Scientist: The target is an EndoU domain-containing protein from Pseudomonadota: MVHEVGDIATSPSTKWYAQTGTGGVYTSKGDPAKWVAYEVRDGVRMRVVYQPATGKVITAFPDNAPIPPYKPIK

The starting binder is a nanobody, numbered sequentially along its chain: QVQLAESGGGLVQPGGSLRLSCSASGGSGYFHIMGWYRQAPGKQRELVASIPVTSKSITNYADSVKGRFTISRDNVEKRVYLEMNNLKPEDTAVYYCNALYGIDGYWGQGTQVTVSS

Folding the sequences together gives this model.
């Protein structure tokens, strides 16, 4: 009974939010948009910023501050 | 460990078509967003198209490819495709697949597309 619970296929449960813009690749001014997510990794909540225009995670660090009311990316 | 592999590149004449494919292996589940990026010699890598897993209405295209390229994905097979029509010499580049799995981003090794007569 070692692997049966861990063999269940899972979708990523991470929710992404618009840190800038309204959920697109660019803001209305044409700047690259930033998406933000919070994910617990090894017991630590990480705040991660992703930039879809470049395909890069541009920041990631531990952050337990209250989460701002960002708009979810649909 | 997640790995991405591109295929479908090659040499094509202007006005021609190609279909790129990217397959993902590893991981348990599917990707938040997948996309195609390209880099021509001496230029910065640029977004070509991206498609989120949760909404087809947020598919994004670079202005230079709108109406000519179509991105699609198969979540079951963990694949993303780029249909490229009416190809132009300016589309010549190495095309890279990128995928976001949870909070981690992954890149493929790239596939060369050359549009020349």
């Amino acid at each position: 009974m070692v692997h049966e619970v861990g063999d269940i296929a899972t979708s990523p449960s991470t929710k992404w939010y618009a840190q800038t813009g309204t959920g697109g690749v660019y803001t209305s001014k044409g700047d690259p948009a930033k998406w933000v997510a919070y994910e617990v990794r090894d017991g630590v909540r990480m705040r991660v910023v992703y930039q879809p225009a470049t395909g890069k995670v541009i920041t990631a660090f531990p952050d337990n501050a209250p989460i701002p009311p960002y708009k979810p990316i649909k | 460990q997640v790995q991405l592999a591109e295929s479908g590149g090659g040499l094509v004449q202007p006005g021609g078509s190609l279909r790129l494919s990217c397959s993902a292996s590893g991981g348990s589940g599917y990707f938040h967003i997948m996309g195609w990026y390209r880099q021509a010699p001496g230029k910065q890598r640029e977004l070509v198209a991206s498609i989120p897993v949760t909404s087809k209405s947020i598919t994004n295209y670079a202005d230079s490819v709108k109406g000519r390229f179509t991105i699609s994905r198969d979540n079951v097979e963990k694949r993303v495709y780029l249909e490229m029509n009416n190809l132009k010499p300016e589309d010549t580049a190495v095309y890279y697949c990128n995928a976001l799995y949870g909070i981690d981003g992954y890149w493929g090794q790239g596939t060369q597309v050359t549009v020349s007569s």

Colleague: Every structure and change in binding here is predicted, not measured.

Scientist: The first mutant is Y30S+H32P+D104E. Binder Tyr30 grazes target Thr10 and Pro12, His32 rests on target Thr14 and Trp16, and Asp104 has no steady partner. What happens?

Colleague: The modelled interface deteriorates, and no reliable pose emerges. Proline may distort CDR1, though its effect isn't isolated.

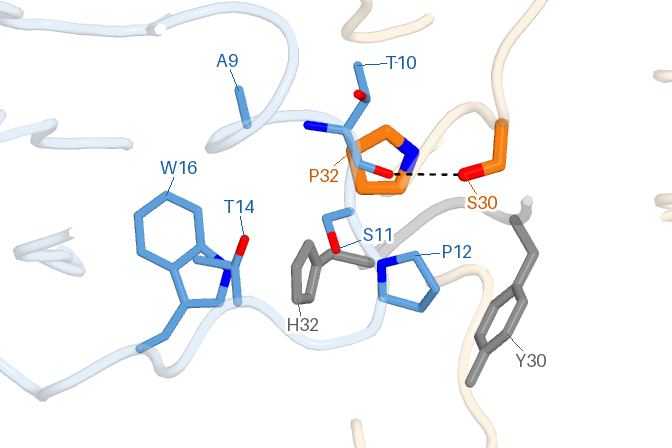
H32P and Y30S near target Thr10, Pro12, Thr14 and Trp16, with old side chains gray, new ones orange and target residues blue. These views use one predicted model apiece and draw its polar contacts as dashes; the text goes by what most predictions agree on, which may be fewer bonds.

Scientist: What about G29S+L100F? Binder Gly29 brushes target Thr10, while Leu100 in CDR3 lies against target Trp16 and Tyr50.

Colleague: The modelled interface deteriorates, leaving the placement uncertain. A rigid ring may fit less easily than leucine between those aromatics.

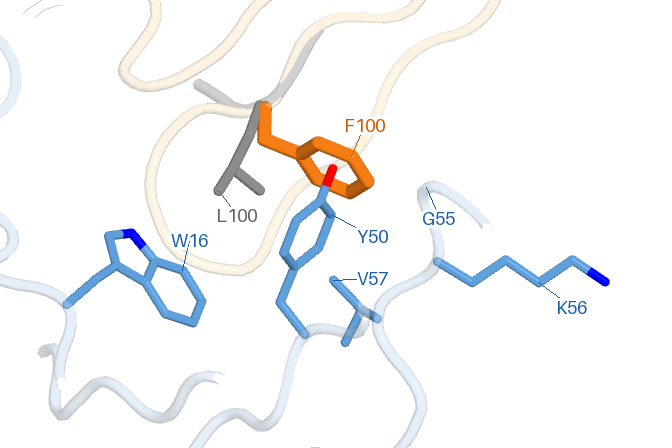
L100F, overlaid on the earlier pose, near target Trp16 and Tyr50.

Scientist: S55M+I58E changes CDR2, where Ser55 skims target Lys74 and Ile58 sits against target Ile73 and Lys74.

Colleague: This also makes the modelled interface deteriorate, with no dependable pose. Glutamate could pair with lysine, but losing isoleucine's nonpolar surface may cost more.

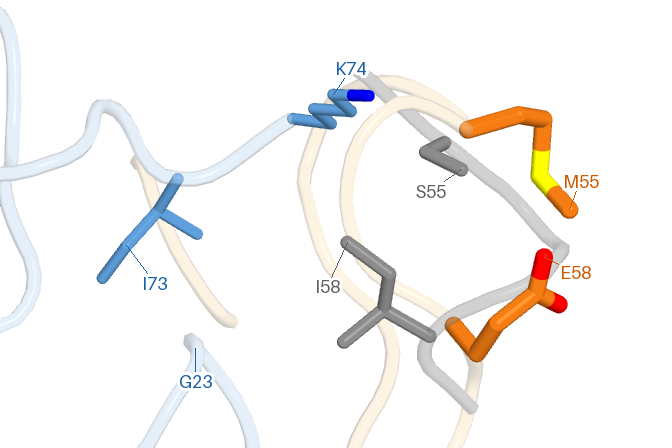
I58E and S55M, overlaid on the earlier pose, near target Ile73 and Lys74.

Scientist: And H32A+G105T? Binder His32 meets target Thr14 and Trp16, and Gly105 in CDR3 has no stable contact.

Colleague: The modelled interface improves greatly, making this the current lead. Ala32 settles against target Thr10. Thr105 meets target Tyr50, Gly55 and Lys56 and hydrogen-bonds to the Gly55 backbone. Threonine offers both a methyl for packing and a hydroxyl, while alanine may let CDR1 sit closer; either could drive the gain.

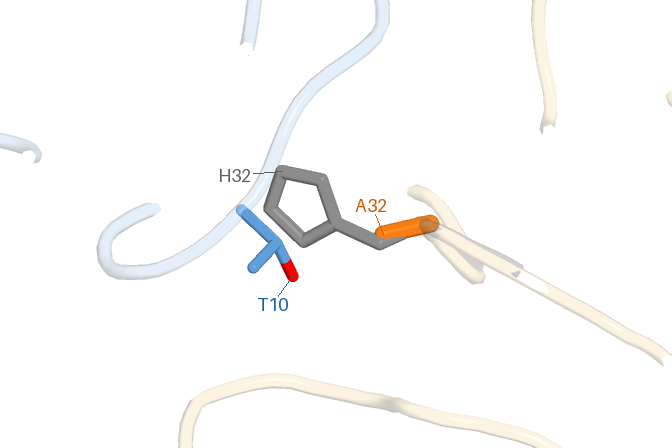
H32A beside target Thr10, with the old binder overlaid on the new pose.

Scientist: Next is G29A+G102Y+T105K. Binder Gly29 now has no steady contact, Gly102 makes a backbone hydrogen bond to target Thr10, and Thr105 bonds to target Gly55.

Colleague: The modelled interface deteriorates sharply. There is no trustworthy pose, but larger side chains could disrupt both CDR3 hydrogen bonds.

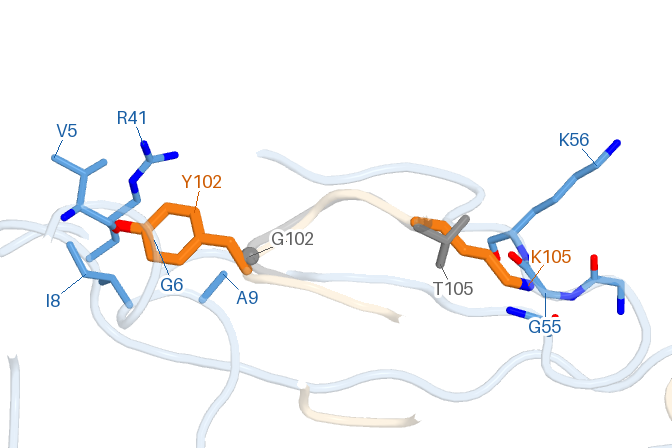
G102Y and T105K, overlaid on the earlier pose, near target Ile8, Arg41, Gly55 and Lys56.

Scientist: How does Y30S+P52I+T54N fare? Binder Tyr30 leans on target Pro12, which Thr54 just reaches, and binder Pro52 has no regular partner.

Colleague: The modelled interface improves, and this becomes the current lead. Ser30 keeps the contact with target Pro12, and Asn54 forms a backbone-to-backbone hydrogen bond with it. Ile52 reaches target Trp16 and Trp35. Covering those rings with a hydrophobic side chain plausibly helps, though the substitutions share the credit.

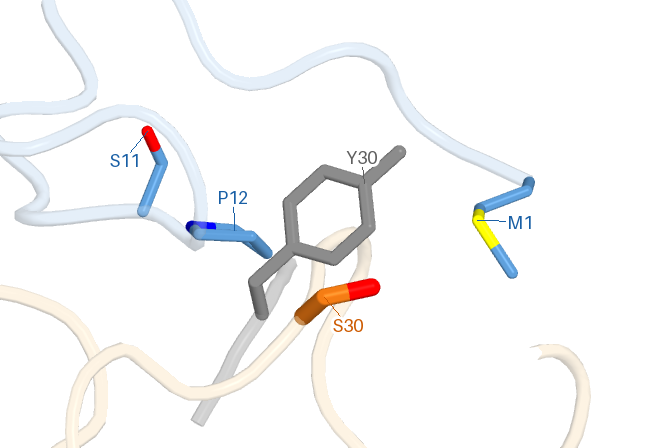
Y30S near target Ser11 and Pro12.

Scientist: Consider F31A+I33R+V53F. Binder Ile33 nestles against target Trp16, Trp35 and Tyr50; Val53 and, faintly, Phe31 touch target Pro12.

Colleague: A large deterioration of the modelled interface follows, without a credible pose. I suspect arginine's charge is costly to bury in that aromatic patch.

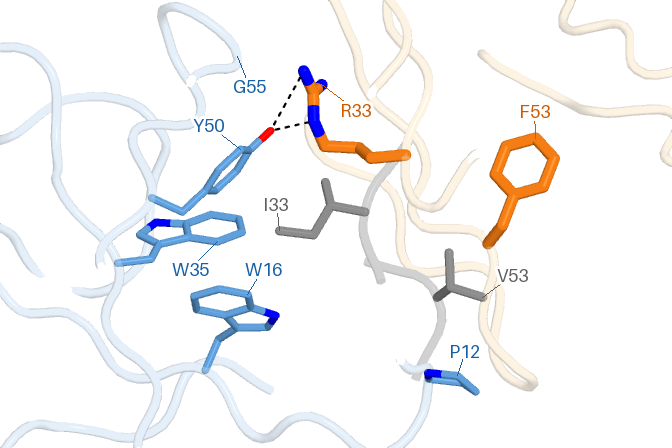
I33R and V53F near target Pro12, Trp16, Trp35 and Tyr50.

Scientist: And S50Y+N98I+L100Y? Binder Ser50 grazes target Trp35, Asn98 hydrogen-bonds to the target's Gly55 backbone, and Leu100 meets target Trp16.

Colleague: The modelled interface deteriorates severely, and the pose is unresolved. Isoleucine's side chain cannot replace that hydrogen bond, and the tyrosines may crowd the tryptophans.

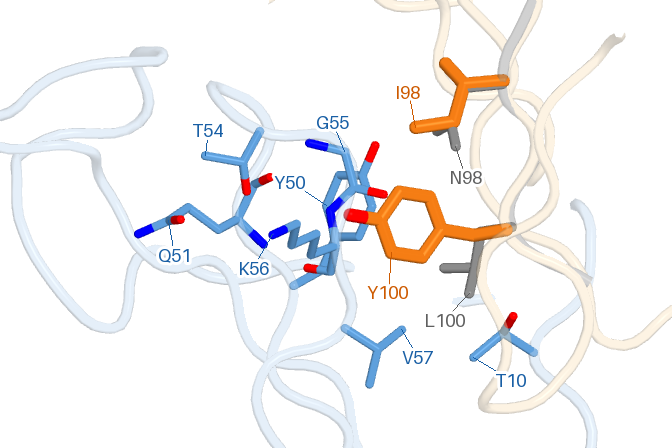
L100Y and N98I, overlaid on the earlier pose, near target Thr10, Tyr50 and Gly55.

Scientist: What of S30Q+F31K+G102L? Binder Ser30 rests on target Pro12, Phe31 brushes it, and Gly102 bonds to target Thr10.

Colleague: Here the modelled interface deteriorates greatly. Gln30 loses steady contact, Lys31 only skims target Ser11, and Leu102 trades its bond for glancing contacts with target Glu39 and Val48. Binder Ile103 gains target Val48, but Asn98 and Thr105 lose their bonds to target Gly55, suggesting that CDR3 is unseated.

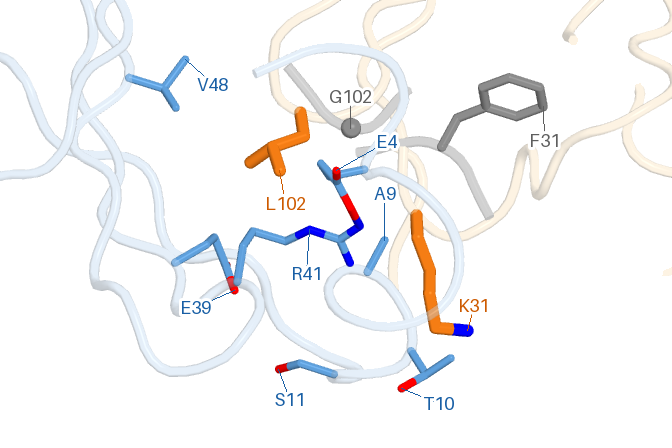
G102L and F31K near target Thr10, Ser11, Glu39 and Val48.

Scientist: Take I52M+D104L. Binder Ile52 covers target Trp16 and Trp35, and Asp104 just reaches target Val57.

Colleague: The modelled interface is essentially unchanged, so the current lead stays. Met52 keeps both tryptophans and gains target Ile73 as binder Ile58 loses it, perhaps an even trade. Leu104 remains marginal.

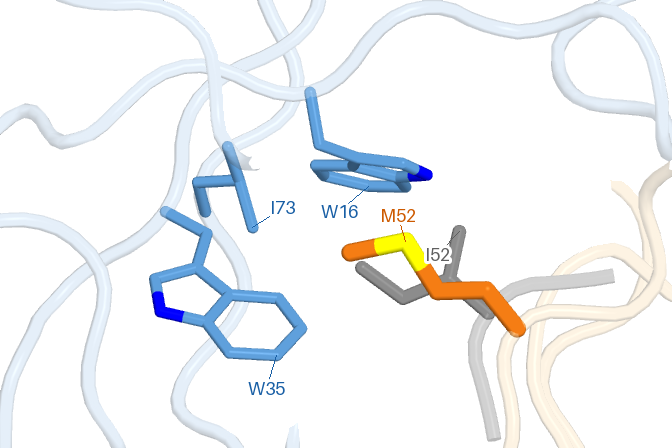
I52M near target Trp16, Trp35 and Ile73.

Scientist: How about A32H+V53I+I58W? Binder Ala32 lies against target Thr10 and Ser11, Val53 against target Pro12, and Ile58 against target Ile73 and Lys74.

Colleague: The modelled interface deteriorates. His32 returns to target Thr14 and Trp16, hydrogen-bonding to the former, and Trp58 adds target Trp35. However, binder Ile53 and Ser30 lose target Pro12, and Gly102 loses its bond to target Thr10. Holding that target loop may matter more than the added contacts.

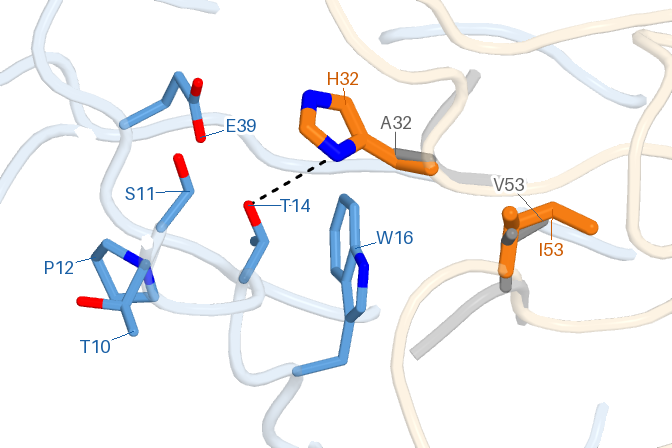
A32H and V53I near target Thr10, Pro12, Thr14 and Trp16.

Scientist: In S55Y+N98H, binder Ser55 starts out brushing target Pro12, and Asn98 bonded to target Gly55. The result?

Colleague: Little changes in the modelled interface's quality, and neither substitution is kept. Tyr55 grazes target Ser11. His98 hydrogen-bonds to target Tyr50, while binder Thr105 loses its contact with that ring and its bond to target Gly55. The gains and losses may cancel.

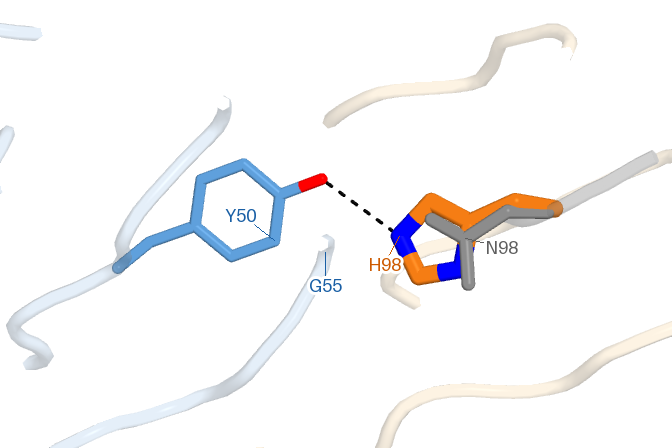
N98H near target Tyr50 and Gly55.

Scientist: And F31T+T105A? Binder Phe31 lightly touches target Pro12; Thr105 meets target Tyr50 and Lys56 and bonds to Gly55.

Colleague: The modelled interface deteriorates markedly. Thr31 still skims target Pro12, but Ala105, lacking a hydroxyl, only brushes target Gly55 and Val57. Binder Gly102 also loses its bond. Removing threonine is the likelier cause, although Phe31 could help shape CDR1.

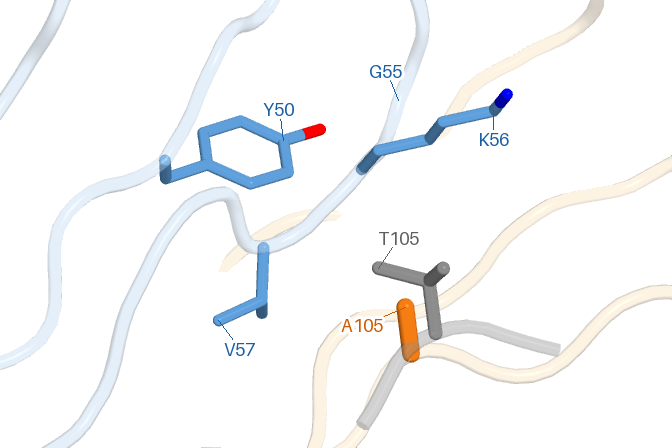
T105A near target Tyr50, Gly55, Lys56 and Val57.

Scientist: What does I33F+I58L+G102R do? Binder Ile33 occupies the aromatic patch, Ile58 meets target Ile73 and Lys74, and Gly102 bonds to target Thr10.

Colleague: The modelled interface deteriorates, and the binder shifts. Phe33 leaves target Trp16 and adds target Val25 and Pro52, while Leu58 disengages. Arg102 forms a salt bridge with target Glu39 but approaches the like-charged target Arg41. Binder Ser30, Ala32 and Leu47 lose contacts, possibly because the larger ring displaces the nanobody.

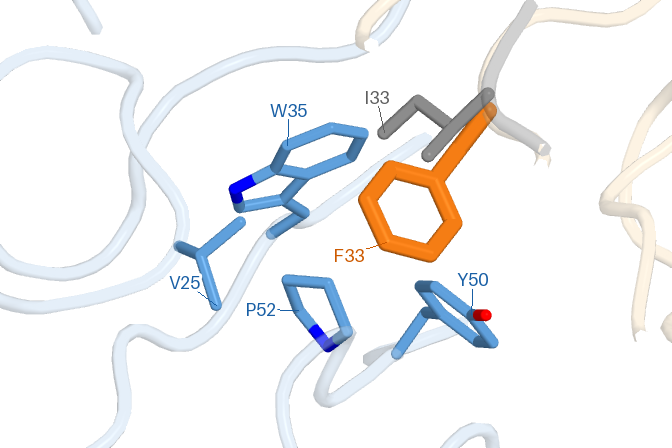
I33F near target Val25, Trp35, Tyr50 and Pro52, with the old binder overlaid on the new pose.

Scientist: Then S30D+S50T+V53M? Binder Ser30 and Val53 rest against target Pro12, and Ser50 grazes target Trp35.

Colleague: With these the modelled interface improves, and all three enter the current lead. Asp30 stays on target Pro12, Met53 only brushes it, and Thr50 lightly touches target Trp35 and Pro52. These contacts don't explain the gain.

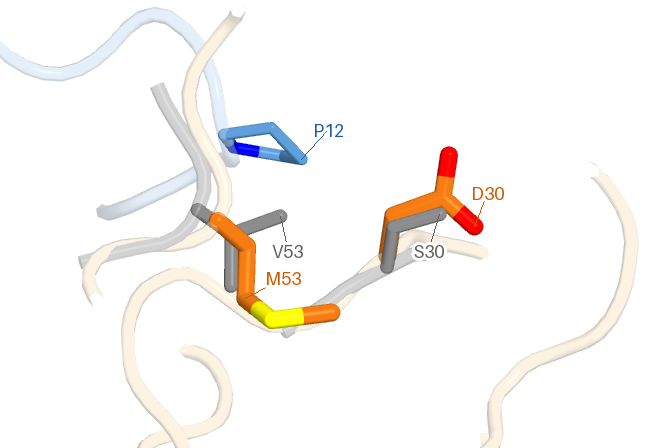
S30D and V53M beside target Pro12.

Scientist: Consider S28I+I33W+T105S. Binder Ser28 skims target Glu4, Ile33 meets target Trp16, Trp35 and Tyr50, and Thr105 holds target Tyr50, Gly55 and Lys56.

Colleague: The modelled interface deteriorates steeply, with no reliable placement. Tryptophan may overfill the aromatic patch, and serine keeps threonine's hydroxyl but lacks its methyl for packing.

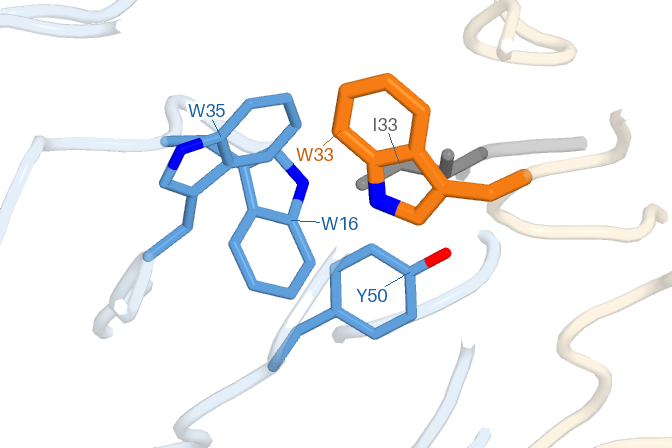
I33W near target Trp16, Trp35 and Tyr50.

Scientist: What about N54S+G102R+I103T? Binder Asn54 now just reaches target Pro12, Gly102 bonds to target Thr10, and Ile103 lies against target Arg41 and Ala60.

Colleague: The modelled interface holds level, and the current lead stands. Ser54 remains peripheral, and Thr103 keeps only target Ala60. Arg102 preserves the backbone bond, so that bond doesn't appear to require glycine.

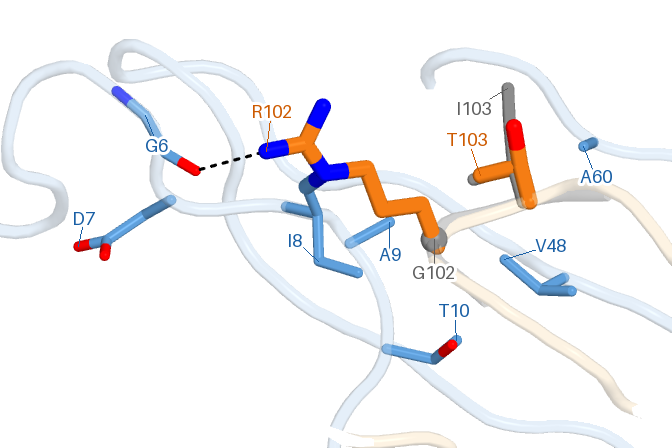
G102R and I103T near target Ile8, Thr10, Val48 and Ala60.

Scientist: And S57G+G102R+I103T? Binder Ser57 has no steady partner, while Gly102 and Ile103 start with those same contacts.

Colleague: There is no appreciable gain or loss for the modelled interface, so nothing carries forward. Gly57 stays uninvolved and Thr103 keeps target Ala60. Arg102 now rests against target Arg41 without the Thr10 bond, suggesting that losing this bond alone is tolerable.

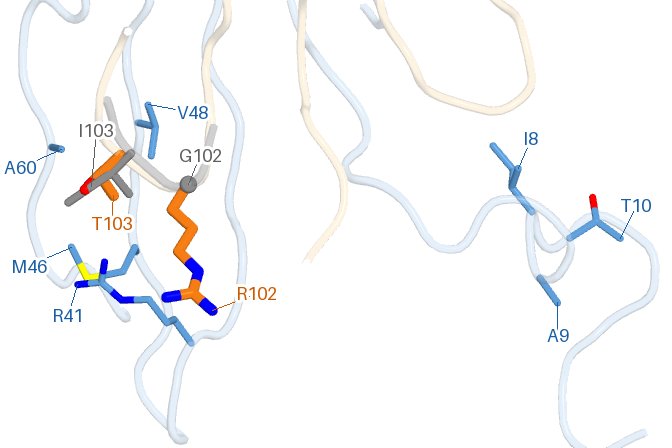
I103T and G102R near target Thr10, Arg41 and Ala60.

Scientist: How does G102W+T105E fare? Binder Gly102 bonds to target Thr10, and Thr105 to target Gly55, beside Tyr50 and Lys56.

Colleague: The modelled interface deteriorates greatly, and the pose moves. Trp102 spreads across a target surface including Thr14, Glu39, Arg41 and Val48, but Glu105 merely grazes target Gly55. Binder Ile52 loses target Trp16, and Asn60 loses target Trp35. The new packing apparently cannot repay those losses.

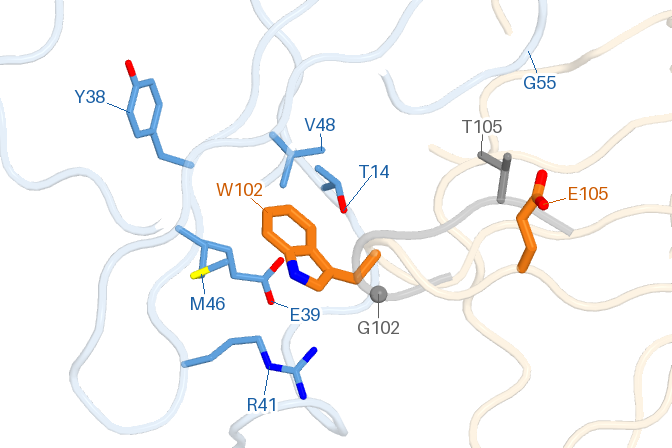
G102W and T105E near target Thr14, Glu39, Arg41, Val48 and Gly55.

Scientist: Which design is best overall?

Colleague: The one combining H32A+G105T, Y30S+P52I+T54N and then S30D+S50T+V53M. Its modelled interface is confidently predicted and greatly improved over the start: QVQLAESGGGLVQPGGSLRLSCSASGGSGDFAIMGWYRQAPGKQRELVATIIMNSKSITNYADSVKGRFTISRDNVEKRVYLEMNNLKPEDTAVYYCNALYGIDTYWGQGTQVTVSS

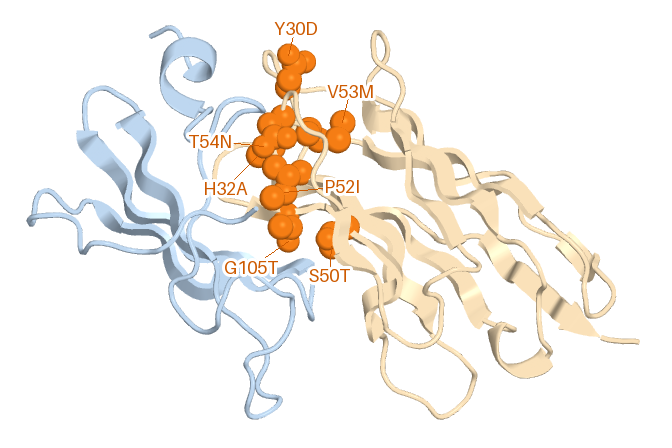
The final complex, with the target pale blue, the binder pale orange and side chains that differ from the start as orange spheres.

Scientist: So what does this target want from a binder?

Colleague: The predictions favor medium-sized aliphatic side chains against target Trp16, Trp35 and Tyr50, supplied by binder Ile33, Ile52 and Leu100, with methionine tolerated at 52. They also favor hydrogen-bond partners for the target's Gly55 backbone: binder Tyr37, Asn98 and Thr105. Every mutant replacing that threonine fares far worse, though each carries other substitutions.

Around this core, the favored design puts a small Ala32 against target Thr10 and Ser11, Asp30 on target Pro12, and Ile58 on target Ile73 and Lys74. Framework Leu47, Asn60 and Trp107 add packing.

The predictions argue against charge at binder positions 33, 58 and 105, and against aromatic bulk at 33, 100 and 102, although 102 can accept arginine. These are inferences from combined substitutions, but extra contacts repeatedly bring no predicted benefit when they displace the existing ones.